# A nanobody against an Aspergillus ABM domain-containing protein

The starting design is a 116-residue nanobody that sits against a helix, a loop and a strand of an ABM domain-containing protein from Aspergillus.

Target sequence: MSSDAIYNIVKLVPKPGKYDEVVEAFAALAKHIETHEPKTQIYFAIRPEGTDELIIVEKYTDAANLKEHALTQEFKNFSRRLAPCLAQPPEMKRSKFLTGFDGRSKI

Starting nanobody: QLQLVESGGGLVQAGGSMRLSCAASGTDVVLEMGWHRQAPGKQRELVAKIFNDNANYDDSVKGRFTISRDNTKNTVYLQMNSLKVEDTAVYYCAARIMYDFGIEYWGQGTQVTVSS

Backbone model:
Amino acid sequence: MSSDAIYNIVKLVPKPGKYDEVVEAFAALAKHIETHEPKTQIYFAIRPEGTDELIIVEKYTDAANLKEHALTQEFKNFSRRLAPCLAQPPEMKRSKFLTGFDGRSKI
Amino acid sequence: QLQLVESGGGLVQAGGSMRLSCAASGTDVVLEMGWHRQAPGKQRELVAKIFNDNANYDDSVKGRFTISRDNTKNTVYLQMNSLKVEDTAVYYCAARIMYDFGIEYWGQGTQVTVSS
Repeated sequence: MSSDAIYNIVKLVPKPGKYDEVVEAFAALAKHIETHEPKTQIYFAIRPEGTDELIIVEKYTDAANLKEHALTQEFKNFSRRLAPCLAQPPEMKRSKFLTGFDGRSKI
Repeated sequence: QLQLVESGGGLVQAGGSMRLSCAASGTDVVLEMGWHRQAPGKQRELVAKIFNDNANYDDSVKGRFTISRDNTKNTVYLQMNSLKVEDTAVYYCAARIMYDFGIEYWGQGTQVTVSS
């Protein structure tokens, strides 16, 4: 596992009535990343049970990958769509790998 | 690159009013903008911040200061009314962007001096 990899954990809290729009905006961005940004290794959203919140988990190969991703028009379009849908600013924990595993080997 | 440019500071009499402006330039989507201040010998402290329609203020300025934002110009304003000598400080514009929300970007600061 590369010591340069960057993990982000991001909490999003949509405004009432905006949950589905936030999910749709994220899904469109995630599909683009899966197809066109192969250096981005993890990019998904999960819902904490009993909430209308999203936790986004992201893994980039390194800081250059993260910056390249952030400069894309697709990320900027997502950001413009997302910002007015949020009840509060995103909460972000930018992290380095500590221990464990984040994928299984394939044959 | 995000750049923040403040304007509007200066000298004002106690009880007076002053308006600060801060324009953000660059291609990043700016989520939150705000104002902090640093008086001589004190730590920099939050004055006000705004995200979408939600403004938050330090208790010391509630009812006297109003933060507002023009998203079409990426500009934040601080209207300061009923100024007190203790409001004297360097006022700094701050912003957070979507891609790196954990880091605040800062302007150069503008001096506000309130004389009695």

Nothing here is measured: all structures and outcomes are computed predictions. Numbering is sequential along each chain and follows no antibody scheme.

In the binder's first recognition loop, CDR1, T27 hydrogen-bonds to target K76, V29 meets target S79, and L31 rests on target A83 and P90. In CDR2, F51 covers target L86, Q88 and P89, while N52 and N54 hydrogen-bond to the nearby target backbone. In CDR3, M98 and Y99 meet target F75, D100 forms a salt bridge with target R94, and F101 lies against target P89 and P90.

Each mutant is built from and compared with the template, the best design so far. Replacements always refer to the binder.

## T27D + F51V + M98L

The predicted binding of this mutant is much weaker than the template's. D27 forms a salt bridge with target K76, and L98 reaches target A83 and P90 but leaves F75. The short V51 loses the target loop, and the nanobody shifts. Losing the aromatic ring is a plausible cause, although it is not isolated.

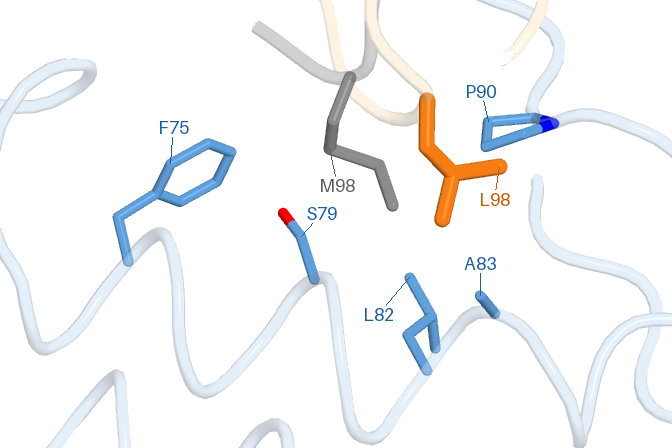
M98L is shown with target F75, L82, A83 and P90, with the old side chain gray, the new one orange and target residues blue. The close-ups each come from a single predicted structure, whose polar contacts are dashed; the text goes by what most predictions agree on, which may be fewer bonds.

## F51W

With F51W introduced, predicted affinity falls. Tryptophan retains target L86, Q88 and P89 and adds P90, so the contacts do not explain the decline. The larger ring may fit this loop less comfortably.

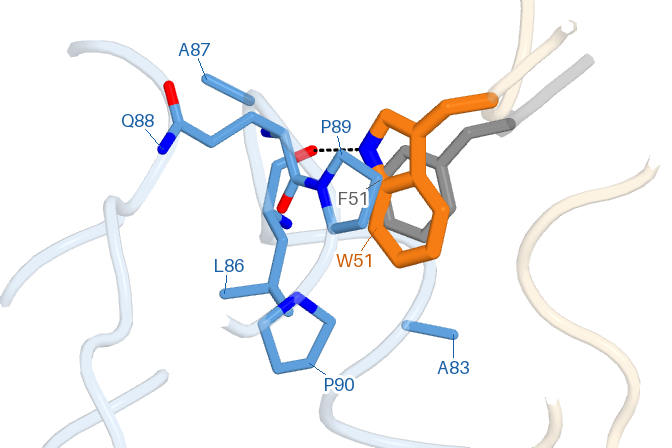
F51W is shown with target L86, Q88, P89 and P90.

## V29T + Y99A + I103T

According to the model, this combination likely enhances binding. Threonine resembles valine in shape but carries a hydroxyl, and T29 keeps target S79 while hydrogen-bonding to the backbone of target R80. A99 only grazes target A70 and F75, binder D100 loses its salt bridge, and position 103 makes no lasting contact either way. The new bond may help outweigh these losses. This mutant becomes the template.

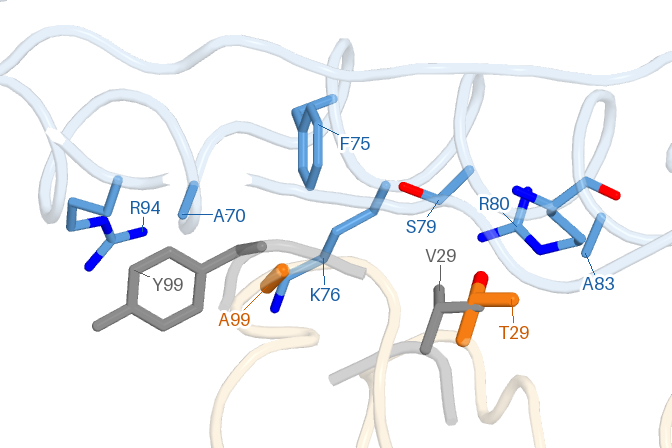
V29T and Y99A are shown with target A70, F75, S79 and R80.

## L31F + D53E + E104P

The model suggests that these replacements improve recognition of the target. Where L31 reaches only target P90, F31 also meets S79, L82, A83 and L86, a largely hydrophobic patch suited to a broad ring. E53, one methylene longer than aspartate, turns a glancing contact with target K15 into a salt bridge. Position 104 stays off the interface.

All three are carried forward, with their individual contributions unresolved. In this template, binder A99 meets target F75, and both its backbone and D100 engage target R94 again.

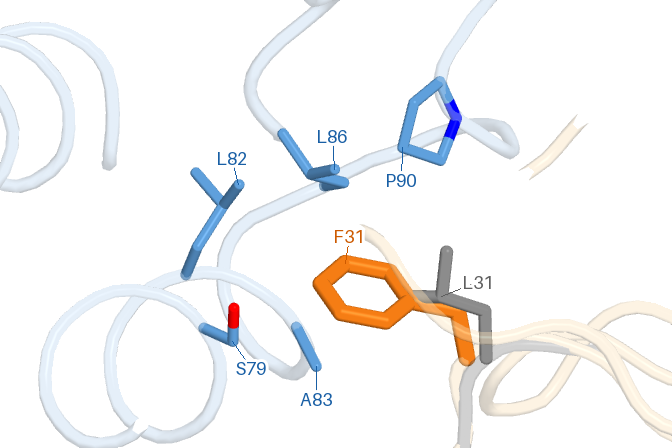
L31F is shown with target S79, L82, A83, L86 and P90.

## E53W + N54F + D100H

This set is predicted to be strongly affinity-reducing. The salt bridges to target K15 and R94 disappear, as does the hydrogen bond to the backbone of target A87. None of the new rings finds a stable partner, suggesting that bulk cannot substitute for these polar pairings.

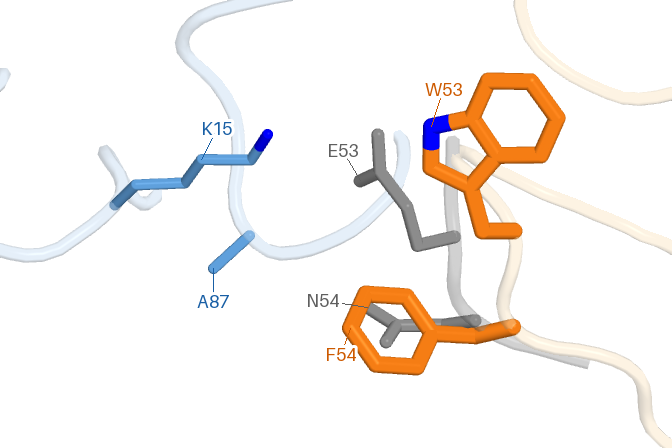
E53W and N54F are shown with target K15 and A87.

## T29V + F31L + A99P

This mutant's modelled binding is weaker than the template's. Reverting CDR1 removes the hydrogen bond to target R80 and shrinks position 31's coverage to target A83 and P90. P99 touches target A70 and F75 but loses the backbone bond to target R94, perhaps because proline has no amide hydrogen. Binder D100 also loses its salt bridge.

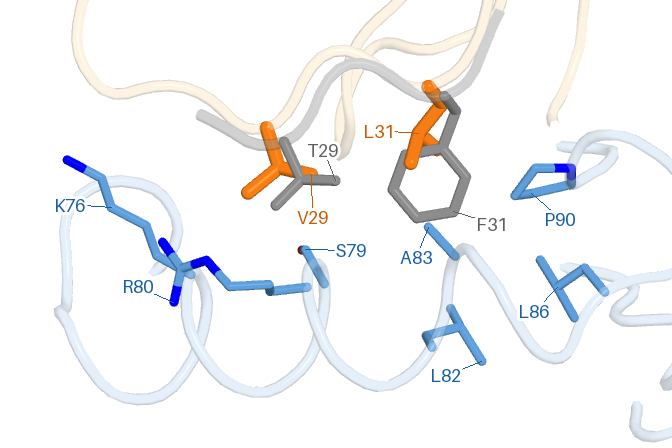
F31L and T29V are shown with target S79, R80, A83 and P90.

## F51V + E53R + A99S

With these replacements, computed affinity drops sharply. The nanobody cannot be placed reliably, so its new contacts are unknown. By inference, valine covers less of the target loop than phenylalanine, and arginine puts a positive charge where glutamate pairs with target K15. The effect of serine near target F75 is unclear.

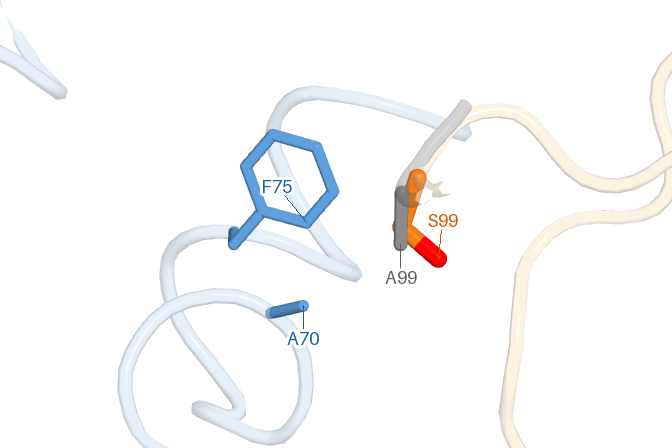
A99S is shown with target A70 and F75.

## E32Y

By the model's account, E32Y likely diminishes binding greatly. In CDR1, E32 merely brushes target P89, and tyrosine makes no lasting contact. Yet binder N54 loses its bond to target A87, and binder A99 and D100 lose theirs to target R94. E32 may therefore support the neighbouring binding loops.

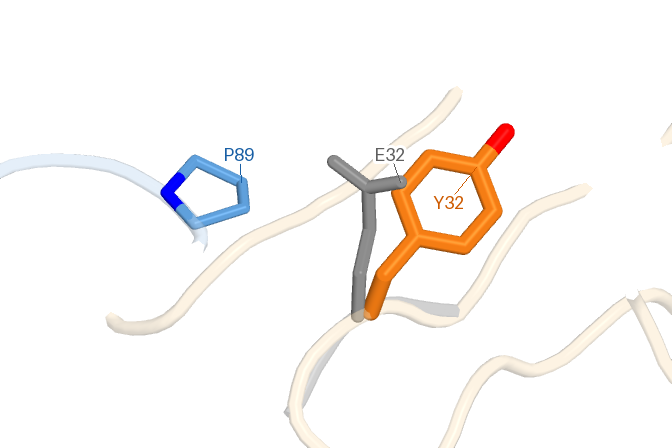
E32Y is shown with target P89.

## T27R + F31R + A99I

The model suggests that this combination severely hinders recognition. R27 loses the hydrogen bond to target K76, R31 abandons the hydrophobic patch, and binder T29 releases target R80. I99 meets target A70 and F75, but binder D100's salt bridge breaks. Arginine seems ill suited to both a neighbouring lysine and a nonpolar surface.

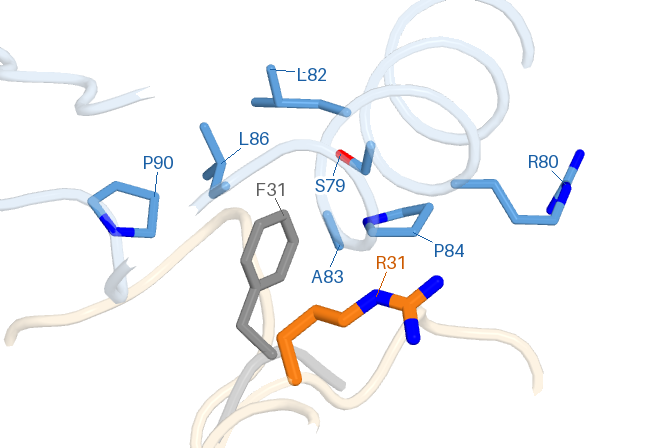
F31R is shown with target L82, A83, L86 and P90.

## N52R + A99W + D100Q

The prediction classes this set as strongly affinity-reducing. R52 trades hydrogen bonds with the target backbone for a place beside the like-charged target K15, and neutral Q100 loses the salt bridge. W99 spreads over a hydrophobic surface including target L12, F75, F78 and M92, but the nanobody shifts and CDR1 loses hydrogen bonds. Extensive local packing apparently cannot compensate.

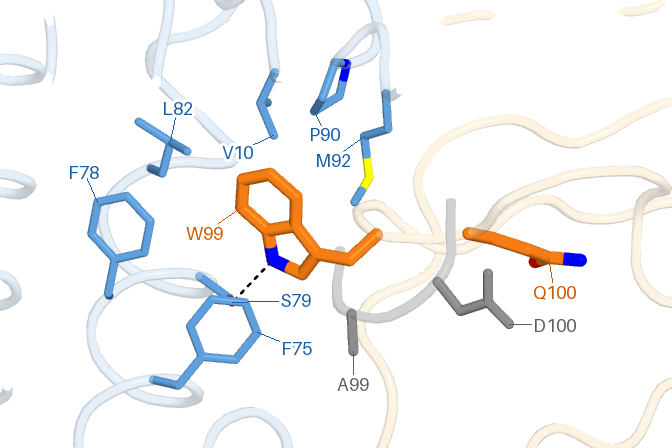
A99W and D100Q are shown with target F75, F78, L82 and M92.

## D28W + F51W + N54H

Binding of this mutant is expected to be far weaker than the template's. Unlike the peripheral D28, W28 lies against target K67, A70 and L71. W51 adds target P90, while H54 loses the bond to target A87. The nanobody moves and its T27 and T29 lose their hydrogen bonds, possibly to accommodate the added bulk.

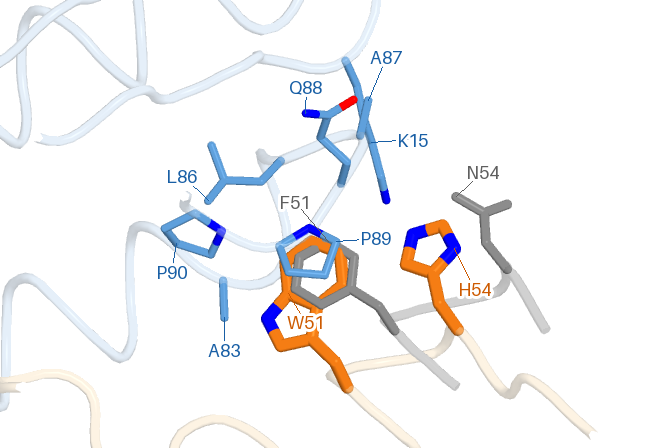
F51W and N54H are shown with target L86, A87, P89 and P90.

## F31L + N56K + A99P

With this set introduced, predicted affinity falls steeply. L31 again covers less of the target helix, and P99 again lacks the backbone bond to target R94. Position 56 in CDR2 has no stable contact before or after, so the contacts do not clearly explain why this loss exceeds that of T29V + F31L + A99P.

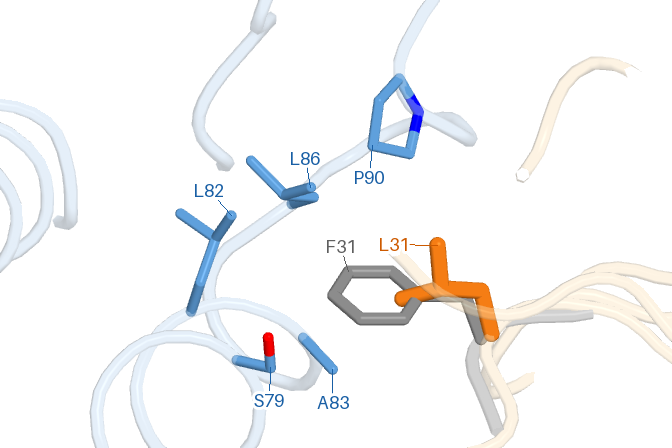
F31L is shown with target S79, L82, A83, L86 and P90.

## G102N

According to the model, G102N likely strengthens binding. Glycine makes no lasting contact here in CDR3, whereas asparagine hydrogen-bonds to the backbone of target M92. Binder F101 now also meets that methionine, while binder D100 and T27 settle against target R94 and K76, respectively. The gain belongs to this single replacement, probably because it secures CDR3 along the target strand. It joins the template.

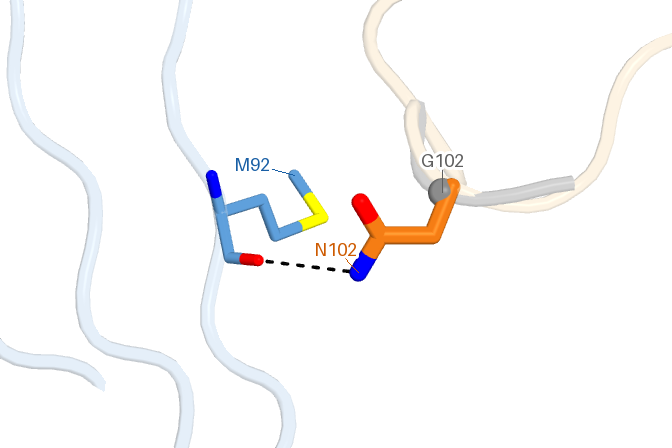
G102N is shown with target M92.

## D28W + F51E + A99F

The model suggests that these replacements greatly impair recognition. No reliable placement emerges, so any explanation is tentative. E51 substitutes a charge for the ring covering target L86 and P89, while W28 and F99 add bulk near target K76 and F75.

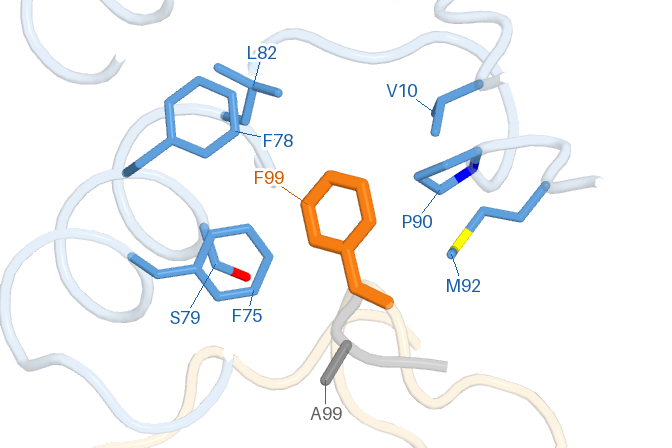
A99F is shown with target F75, F78, L82 and M92.

## F51L

This replacement is predicted to be affinity-reducing. Leucine keeps target L86, Q88 and P89, and binder N52 gains target K15, but packing is lost between binder D100 and target R94 and between binder F101 and target M92. Since tryptophan also falls short, phenylalanine's size and shape appear to matter beyond hydrophobicity.

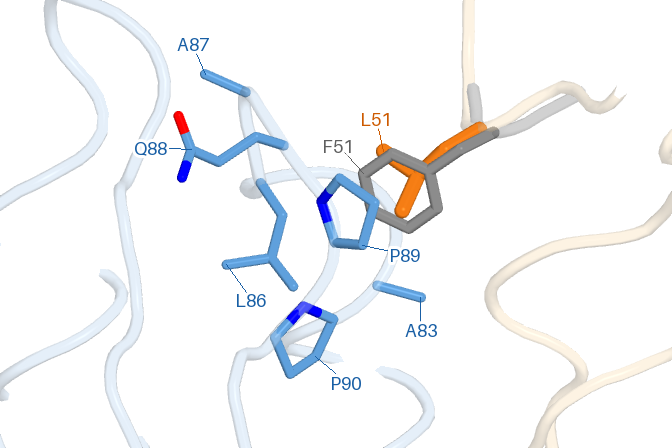
F51L is shown with target L86, Q88 and P89.

## D100Y + F101Y + N102I

This mutant's computed binding is much weaker than the template's. Y100 loses the salt bridge to target R94, and Y101 retains target P89 and P90 but not M92. I102 touches that methionine without hydrogen-bonding to it. The target strand seems to need its polar partners.

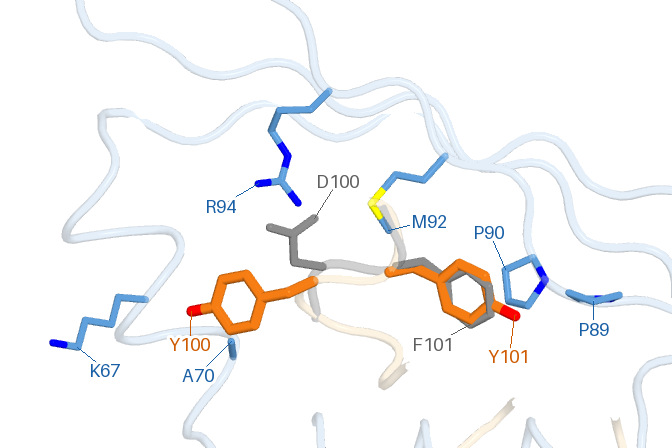
F101Y and D100Y are shown with target P89, P90, M92 and R94.

## The final design and what the target favors

The best design carries V29T + L31F + D53E + Y99A + G102N + I103T + E104P. It is predicted to bind far better than the start, with a confidently modelled interface.

Final sequence: QLQLVESGGGLVQAGGSMRLSCAASGTDTVFEMGWHRQAPGKQRELVAKIFNENANYDDSVKGRFTISRDNTKNTVYLQMNSLKVEDTAVYYCAARIMADFNTPYWGQGTQVTVSS

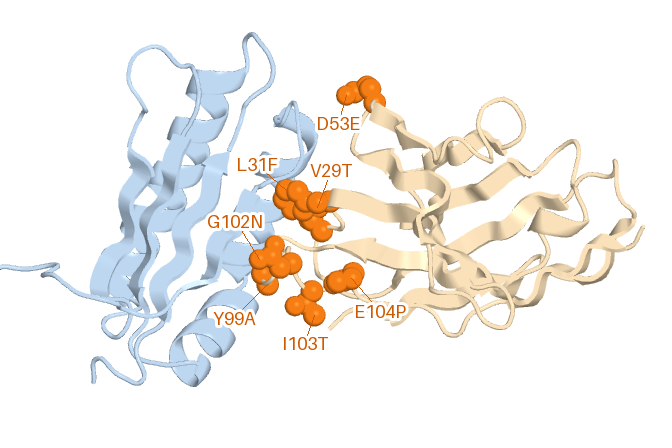
The final complex is shown with the target pale blue, the binder pale orange and side chains that differ from the start as orange spheres.

The predictions favor a hydrophobic centre on the binder: phenylalanine at 31 against target L82, A83 and L86, phenylalanine at 51 over the target loop, and M98 and F101 around target P90. Around it, they favor acidic residues at 53 and 100, facing target K15 and R94, and compact hydrogen-bonding residues at 27, 29, 52, 54 and 102, mostly engaging the target backbone.

They also favor keeping binder E32 and a small alanine at 99, and avoiding positive charge near the target's lysines or large rings in place of polar contacts. Only the preferences at 32, 51 and 102 rest on single replacements; the others are inferred from combined changes and modelled contacts.